User: The target is Gar1, an archaeal component of the H/ACA RNA-protein complex.

Target sequence: MLYLSSQFKKSSHLKLKNWIRLNLAYLGLSKKHAIFRARRWEKSLERIFKKTLYTEKYEEIGKIHDIFGPVKMPFISVKVQNEDFDPHGKFYAKLT

Starting nanobody, numbered sequentially: QVQLVESGGGLAQAGGSLRLSCAASGRTSGIILMAWFRQPPGKEREFVAAGFFSLGLTYYADSVKGRFTISRDNAKNTVYLQMNSLKPEDTAVYYCAAYDPDGARRAGSYSYWGQGTQVTVSS

Backbone model:
């Protein structure tokens, strides 16, 4: 199934200061974007689009820029603000 | 600003091989991923293979692993799909796609799509 989604629900409700853990594998840096593979993905996670990605130590990585590739395990690009984050830890999106 | 042109499609026998090409032209320097998709008759377009060539990474759909190989010729700005051990189920229109994070905004966030090339595998 092609991941065709410009179907992000912009009308999703705003949750104050919520965090969501993402099951991501870091693949590398290309053209100022950190590239991840989502190991576990469901459609509700599309709400992370344009949210900020963090490490488990509250280090800001950057803004989630695109979700693309296969529907079940998409690639995620993050426009980096900090390139020297720990690539092996857990990753979180701040939903505020 | 980027044009993708597929070629190399055609008729093959089951068990045979074909090599598809995707030539990229225009402002290609921002592209970080090249991919192949296919649309079988009466079905939705599905993922086949992808390459992040600057990172040395490739990915394949389970249905083609071990039979198909994605590769790139840096000198020609061309991406290939080598299709071996072809099956009738591989019959589809094959599309090349490219992702540029500064140009992304289309279906599935891919920035550019080719027009497609038909592959038909007879038993």
């Amino acid at each position: 199934m092609l991941y065709l989604s410009s179907q992000f629900k912009k009308s999703s409700h705003l949750k104050l200061k919520n965090w969501i853990r993402l099951n991501l594998a870091y693949l590398g840096l290309s053209k100022k974007h950190a590239i991840f593979r989502a190991r576990r993905w469901e459609k509700s996670l599309e709400r992370i689009f344009k949210k900020t990605l963090y490490t488990e130590k509250y280090e800001e990585i950057g803004k989630i820029h695109d979700i693309f590739g296969p529907v079940k395990m998409p690639f995620i690009s993050v426009k980096v603000q900090n390139e020297d984050f720990d690539p092996h830890g857990k990753f979180y999106a701040k939903l505020t | 600003q980027v044009q993708l042109v597929e070629s190399g499609g055609g008729l093959a026998q089951a068990g045979g091989s074909l090599r598809l090409s995707c030539a990229a032209s225009g402002r290609t320097s921002g592209i970080i991923l090249m991919a192949w998709f296919r649309q079988p008759p009466g079905k939705e377009r599905e993922f086949v293979a992808a390459g992040f060539f600057s990172l040395g990474l490739t990915y394949y759909a389970d249905s083609v692993k071990g039979r198909f190989t994605i590769s790139r010729d840096n000198a020609k700005n061309t991406v290939y799909l080598q299709m071996n051990s072809l099956k009738p189920e591989d019959t589809a229109v094959y599309y090349c796609a490219a992702y540029d994070p500064d140009g992304a905004r289309r279906a599935g966030s891919y920035s550019y799509w080719g027009q497609g090339t038909q592959v038909t595998v007879s038993s």

Model: All structures and binding outcomes here are a computer model's predictions, not measurements.

User: The first variant combines S54D in CDR2 with R105K in CDR3. What happens?

Model: The binder's S54 only grazes target S30, and its R105 has no steady partner. With both changes, predicted binding is improved, so this becomes the reference, the best design so far. The pose shifts, D54 forms a salt bridge with target K31, and binder L55 gains contact with target S30. K105 finds no steady partner, making the new charge pair the likelier cause, though neither change is tested alone.

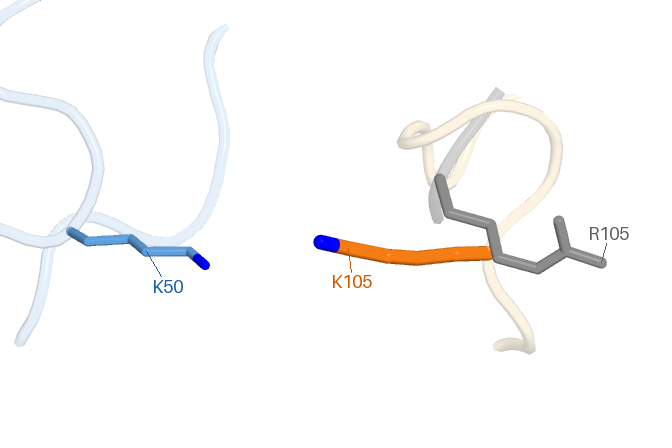
R105K is shown near target K50, with the old side chain gray, the new one orange and target residues blue. Dashes in these pictures mark polar contacts in a single prediction; a bond that most other predictions lack is treated as absent in the text.

User: What about Y99I with Y110L, both in CDR3?

Model: Y99 hydrogen-bonds to target D66 and S77 and lies against D66 and F68, while Y110 rests on target H65 and D66. The variant comes out behind in the prediction and is dropped. I99 merely brushes D66, and L110 brushes F68. These aliphatic side chains lack tyrosine's hydroxyl and broad ring, which probably costs both polar bonds and packing.

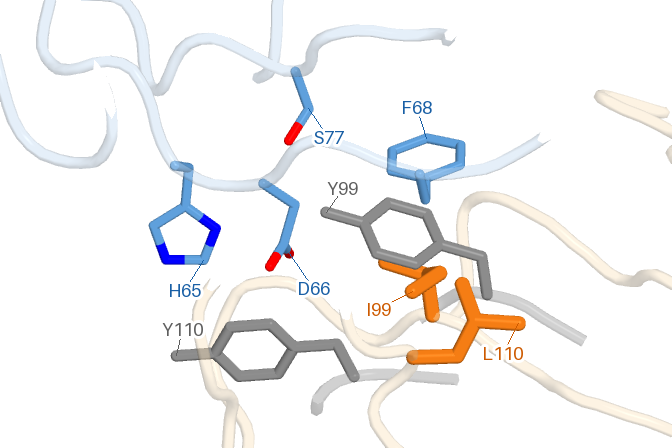
Y99I and Y110L appear with target H65, D66, F68 and S77.

User: Suppose Y99K gives up those tyrosine contacts, and D102R replaces a CDR3 residue that skims target K31 and H33?

Model: Predicted binding is sharply reduced, and the reference stands. No reliable pose emerges, so there are no new contacts to read. Losing the ring and placing arginine near the positive K31 could both contribute.

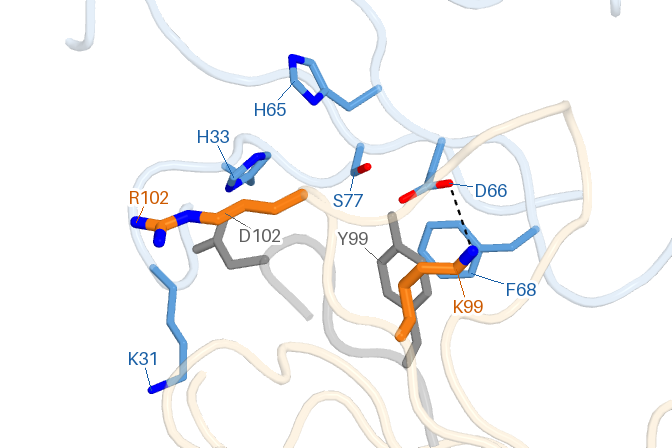
Y99K and D102R are drawn with target K31, H33, H65, D66, F68 and S77.

User: And Y99L, at that same spot by target D66, with K105W, whose lysine has no steady contact?

Model: The pair is computed to be strongly unfavorable, and the model cannot place the binder with confidence. Leucine cannot reproduce the tyrosine's hydrogen bonds, although the bulky tryptophan may share the blame.

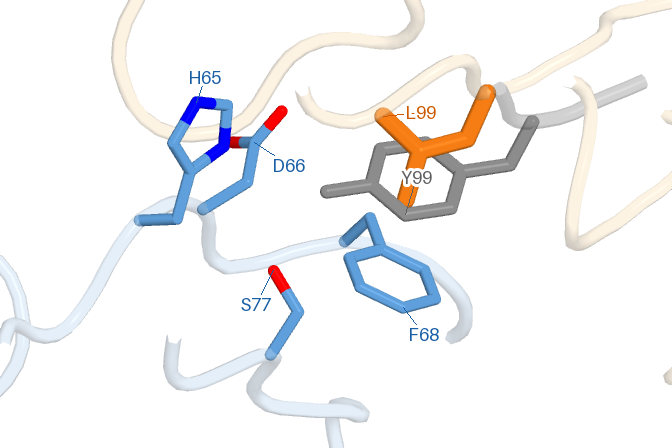
Y99L is shown beside target H65, D66, F68 and S77.

User: In CDR2, A50 touches target F75, and L55 lies against target G28 and S30. How do A50W and L55N fare?

Model: They fall far behind in the prediction, with no dependable pose. Tryptophan may be too large for the space beside F75, and asparagine gives up leucine's nonpolar surface, but the effects cannot be separated.

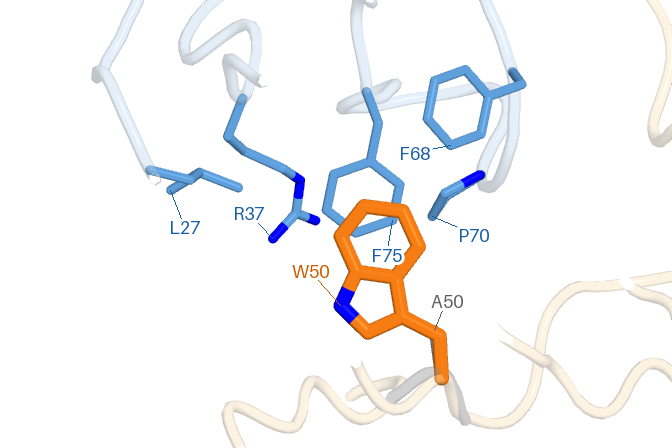
A50W, laid onto the earlier design's pose, appears with target L27, R37, F68, P70 and F75.

User: What does G30S do alone? That CDR1 glycine only grazes target K31.

Model: Predicted binding is essentially unchanged, so the change is not kept. The serine grazes K31 too, and binder I32 picks up target H33. This peripheral position seems to tolerate a small side chain.

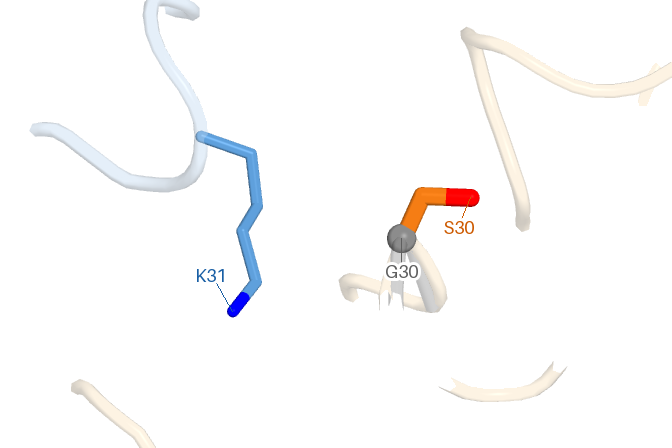
G30S is shown next to target K31.

User: How about Y99S alone, in place of the tyrosine that meets target D66, F68 and S77?

Model: It is predicted to bind more weakly and is set aside. Serine still hydrogen-bonds to D66 but loses S77 and the ring's packing. Binder I32 and L33 also lose contacts, despite some gains elsewhere. A hydroxyl is apparently not enough without the ring's reach and surface.

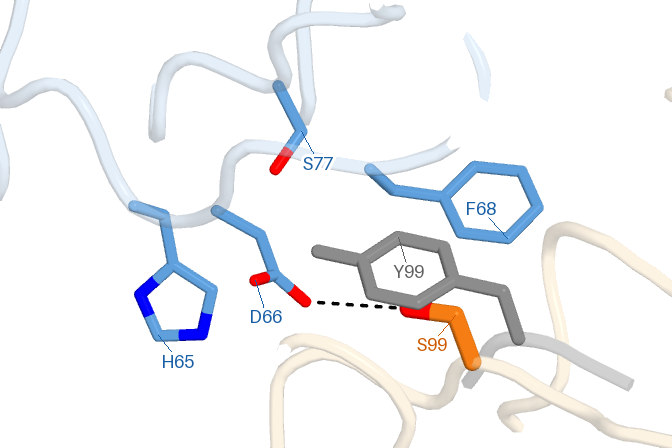
Y99S sits among target H65, D66, F68 and S77.

User: Y59 in CDR2 rests on target L27 and F75. What comes of Y59D?

Model: Predicted binding is reduced, leaving the reference as it is. D59 makes a salt bridge with target R37, but the packing disappears, as does the bridge from binder D54 to target K31. The new charge pair seems a poor trade for covering this hydrophobic patch.

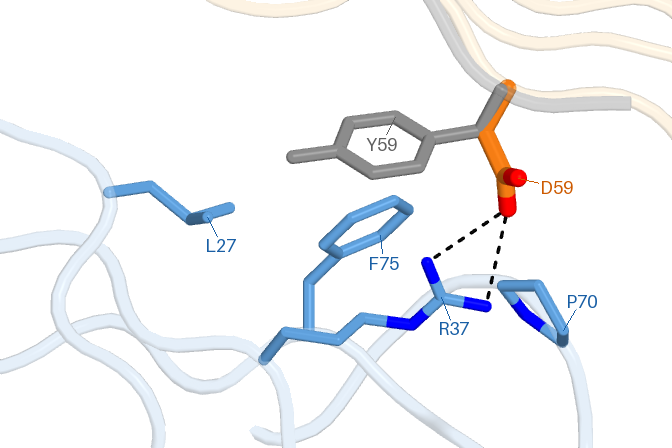
Y59D is drawn with target L27, R37, P70 and F75.

User: Now take G30S, beside target K31, together with A107I, at a CDR3 position without steady contact.

Model: This variant comes out ahead in the prediction and becomes the reference, carrying both changes. Binder S30 still just skims K31, and I107 has no steady partner. The gains lie elsewhere: binder K105 forms a salt bridge with target D66, Y59 meets target R37, and I32 meets target H33. Since G30S alone is neutral, A107I probably matters, by itself or with the serine, perhaps by repositioning CDR3.

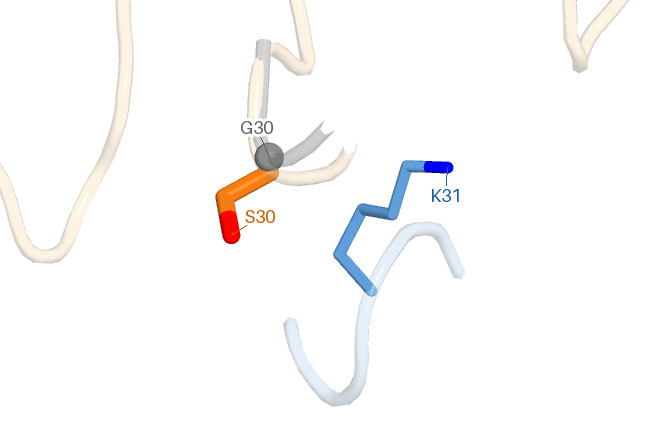
G30S appears alongside target K31.

User: What about I32H in CDR1 with P101L in CDR3?

Model: I32 nestles against target S30, K31, H33 and I35. P101 touches target H33, and its backbone hydrogen-bonds to H65. The variant is predicted to bind much more weakly and is discarded. H32 hydrogen-bonds to target S30 and keeps K31 but leaves H33 and I35. L101 keeps the backbone bond and now lies on I35 and F68. The binder also loses D54's salt bridge and Y99's bond to S77, suggesting a wider disturbance of the fit.

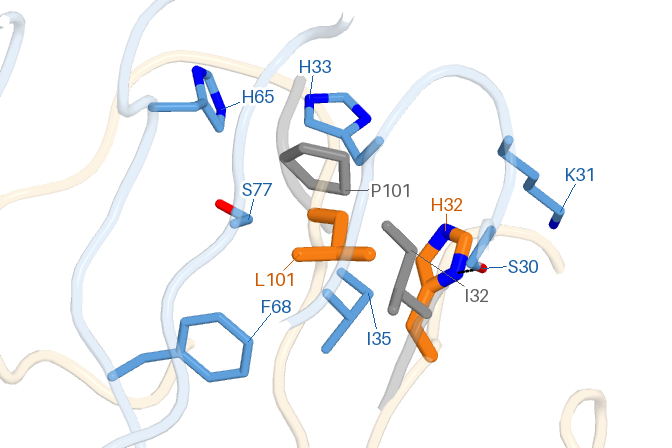
P101L and I32H are shown with target S30, K31, H33, I35, H65, F68 and S77.

User: And I32Q at that site, with Y59H replacing the ring on target L27, R37 and F75?

Model: Predicted binding is greatly reduced, and no trustworthy pose remains. Both changes make a packing residue more polar, which plausibly weakens the interface in two places at once.

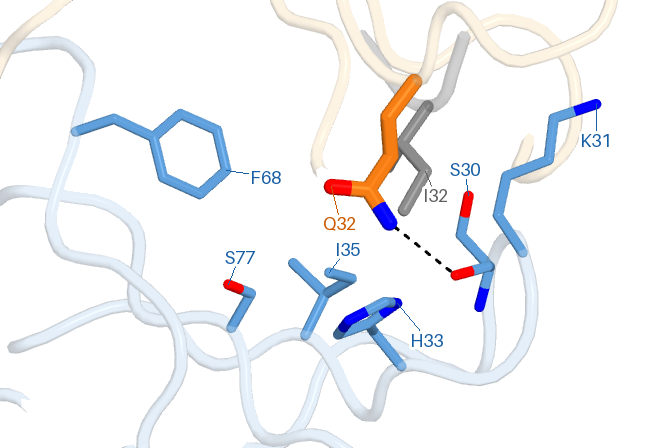
I32Q is drawn among target S30, K31, H33, I35, F68 and S77.

User: Binder S30 lightly touches target K31, and Y99 holds target D66, F68 and S77. What do S30Q and Y99K do?

Model: They are computed to be unfavorable and are not adopted. Q30 remains marginal, while K99 forms a salt bridge with D66 and touches F68. However, S77 is lost, the pose shifts, and binder I32 and L33 shed contacts. Even a complementary charge appears not to replace the tyrosine.

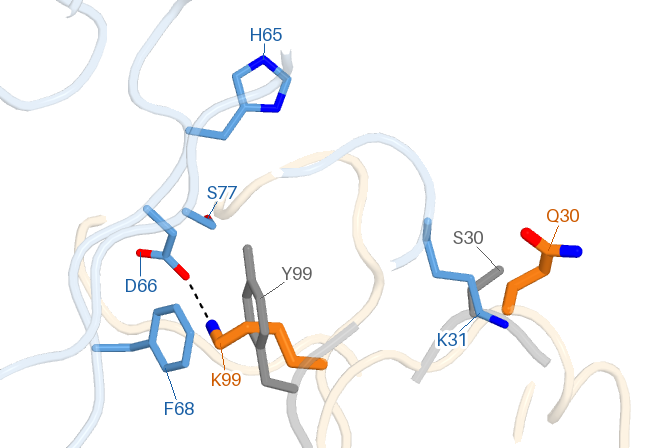
Y99K and S30Q appear with target K31, H65, D66, F68 and S77.

User: How does Y59M do with K105E? Y59 covers target L27, R37 and F75, and K105 pairs with target D66.

Model: The prediction puts it behind the reference. Methionine keeps all three partners, but E105 loses the salt bridge and only brushes target K50. Binder S109 and Y110 also lose hydrogen bonds to the target backbone. Repulsion between E105 and D66 is a likely cause, though methionine is not cleared.

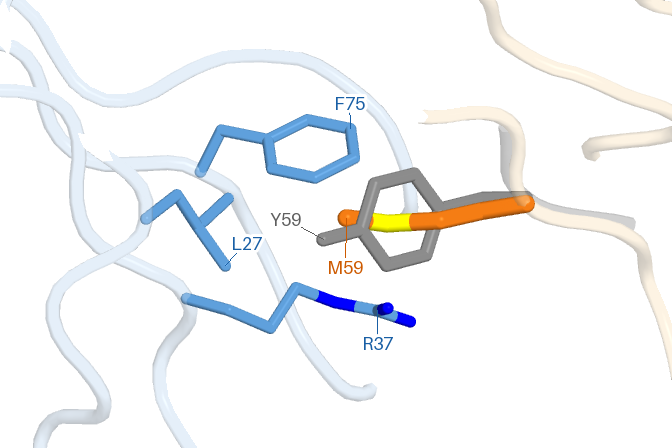
Y59M is shown against target L27, R37 and F75.

User: What if CDR3 takes D102S and S109E?

Model: D102 now has no steady contact, while S109 touches target D66 and F68 and hydrogen-bonds to the backbone of I67. Predicted binding stays about level, so the reference remains. Neither new residue engages steadily, and K105's salt bridge goes. Binder I107 settles against target E46, F49 and I67, which may compensate.

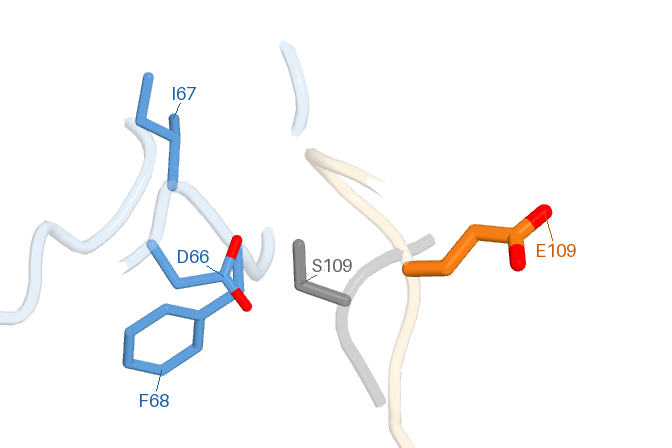
S109E is drawn near target D66, I67 and F68.

User: L33 in CDR1 lies on target F68 and F75. How does L33I fare with Y99V, which removes the ring at target D66 and S77?

Model: Far weaker binding is predicted, and the pose is too uncertain to interpret. Valine can supply neither the tyrosine's reach nor its hydrogen bonds, which fits the other replacements there. The share due to L33I is unknown.

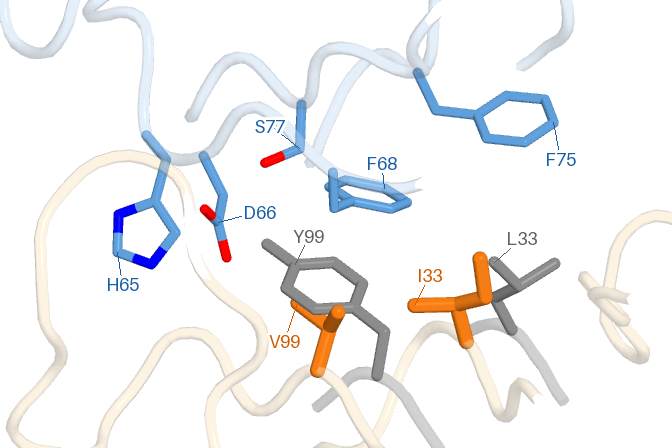
Y99V and L33I appear with target H65, D66, F68, F75 and S77.

User: And L33N alone, replacing that leucine on target F68 and F75?

Model: It is predicted to bind much more tightly and becomes the reference. N33 keeps F68 but leaves F75, which binder A50 now touches. Binder K105 and Y110 gain packing on target D66 and F68 respectively, though Y110 loses its bond to the G69 backbone. Asparagine may let its neighbors settle better, but the contacts do not explain so large a gain.

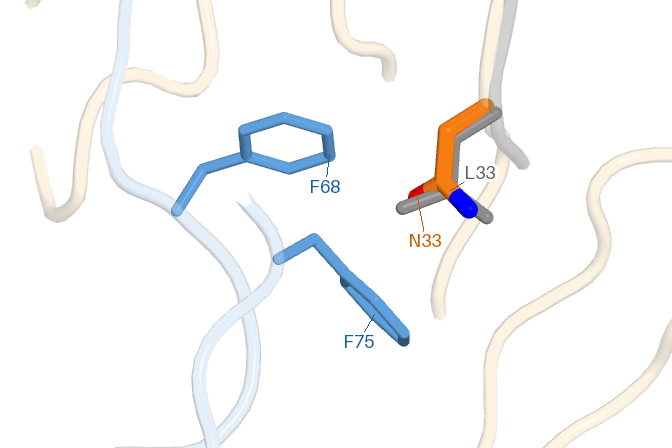
L33N is shown beside target F68 and F75.

User: What about F52I in CDR2 with G108V in CDR3?

Model: F52 spans target I35, F68 and F75, while G108 skims target I67, F68 and G69. Predicted binding is reduced, so neither change is kept. I52 retains only F75, and binder Y59 loses target L27. V108 touches as lightly as the glycine, so the missing aromatic ring is the likelier cause.

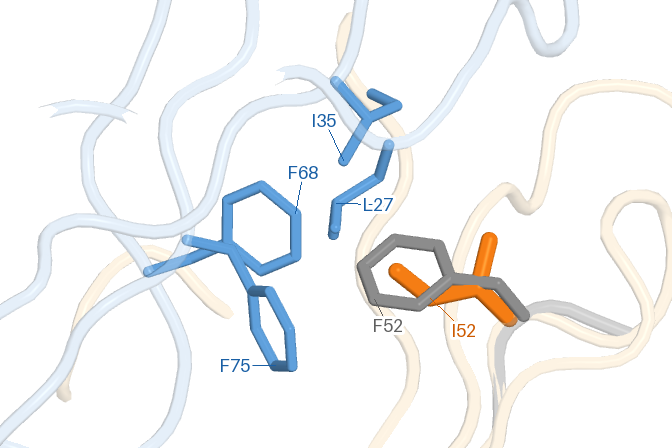
F52I is drawn with target L27, I35, F68 and F75.

User: Binder N33 touches target F68, and S109 meets target D66, I67 and F68. What happens with N33R and S109E?

Model: The combination is computed to be highly unfavorable and is dropped. R33 leaves F68 to hydrogen-bond with target S30 and lie against K31, while E109 only grazes I67. Binder S29 and I32 lose their hold on K31. S109E is tolerated alongside D102S, so the long arginine disrupting CDR1 is the stronger suspect.

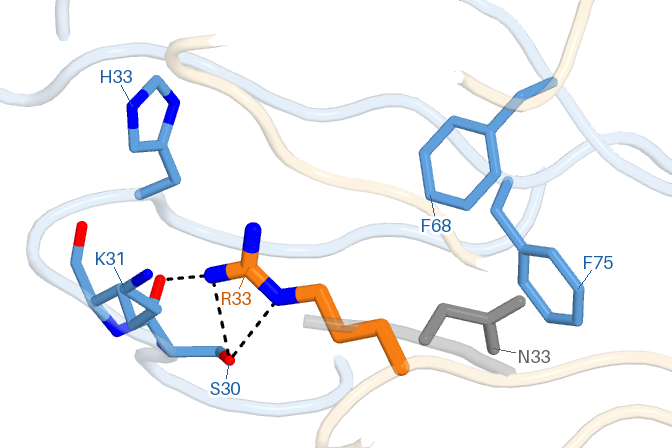
N33R appears among target S30, K31, H33, F68 and F75.

User: How about L55Q with Y59E? L55 rests on target G28, S30 and I35, and Y59 on target L27, R37 and F75.

Model: The variant lands well behind in the prediction. Q55 hydrogen-bonds to the backbone of target L29 and touches L29 and S30, while E59 pairs with R37 and keeps F75. Yet G28, I35 and L27 lose these partners, and binder I32 and S109 lose contacts too. As with Y59D, new polar bonds seem not to repay lost hydrophobic packing.

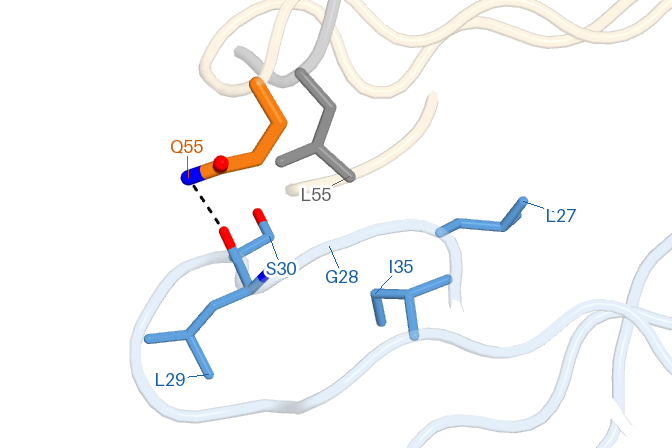
L55Q is shown with target L27, G28, L29, S30 and I35.

User: Which design is best overall?

Model: The L33N variant, which also carries G30S, S54D, R105K and A107I, is predicted to bind far more tightly than the start, with a confidently modelled interface.

Final sequence: QVQLVESGGGLAQAGGSLRLSCAASGRTSSIINMAWFRQPPGKEREFVAAGFFDLGLTYYADSVKGRFTISRDNAKNTVYLQMNSLKPEDTAVYYCAAYDPDGAKRIGSYSYWGQGTQVTVSS

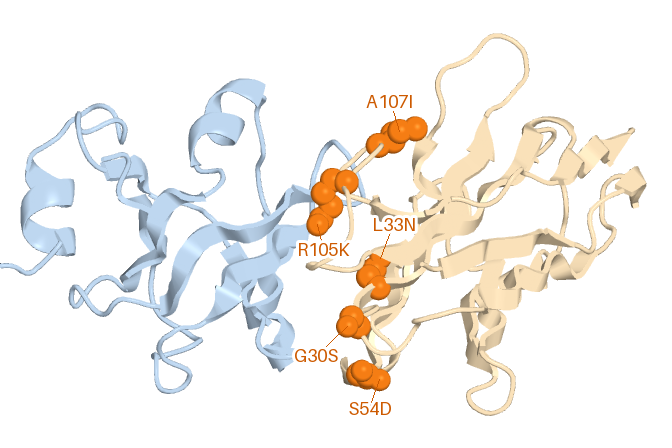
The whole final complex shows the target in pale blue, the binder in pale orange and side chains that differ from the start as orange spheres.

User: What does this target want from a binder?

Model: The predictions favor covering Gar1's hydrophobic strand residues L27, I35, F68 and F75, using aromatic rings at binder F52 and Y59 and aliphatic side chains at I32 and L55. Binder Y99 has the firmest support: it joins ring packing with hydrogen bonds to target D66 and S77, and every variant replacing it falls behind.

Around that core, they favor an acid at binder 54 facing target K31, lysine at 105 facing target D66, and a compact asparagine at 33. Isoleucine at 107 seems to help indirectly, while positions 30, 102 and 109 tolerate some change. Many of these preferences rest on paired changes and remain inferences.

They disfavor tryptophan at binder 50, arginine at 33, an acid at 105, and trading the core's hydrophobic packing for a new salt bridge or hydrogen bond.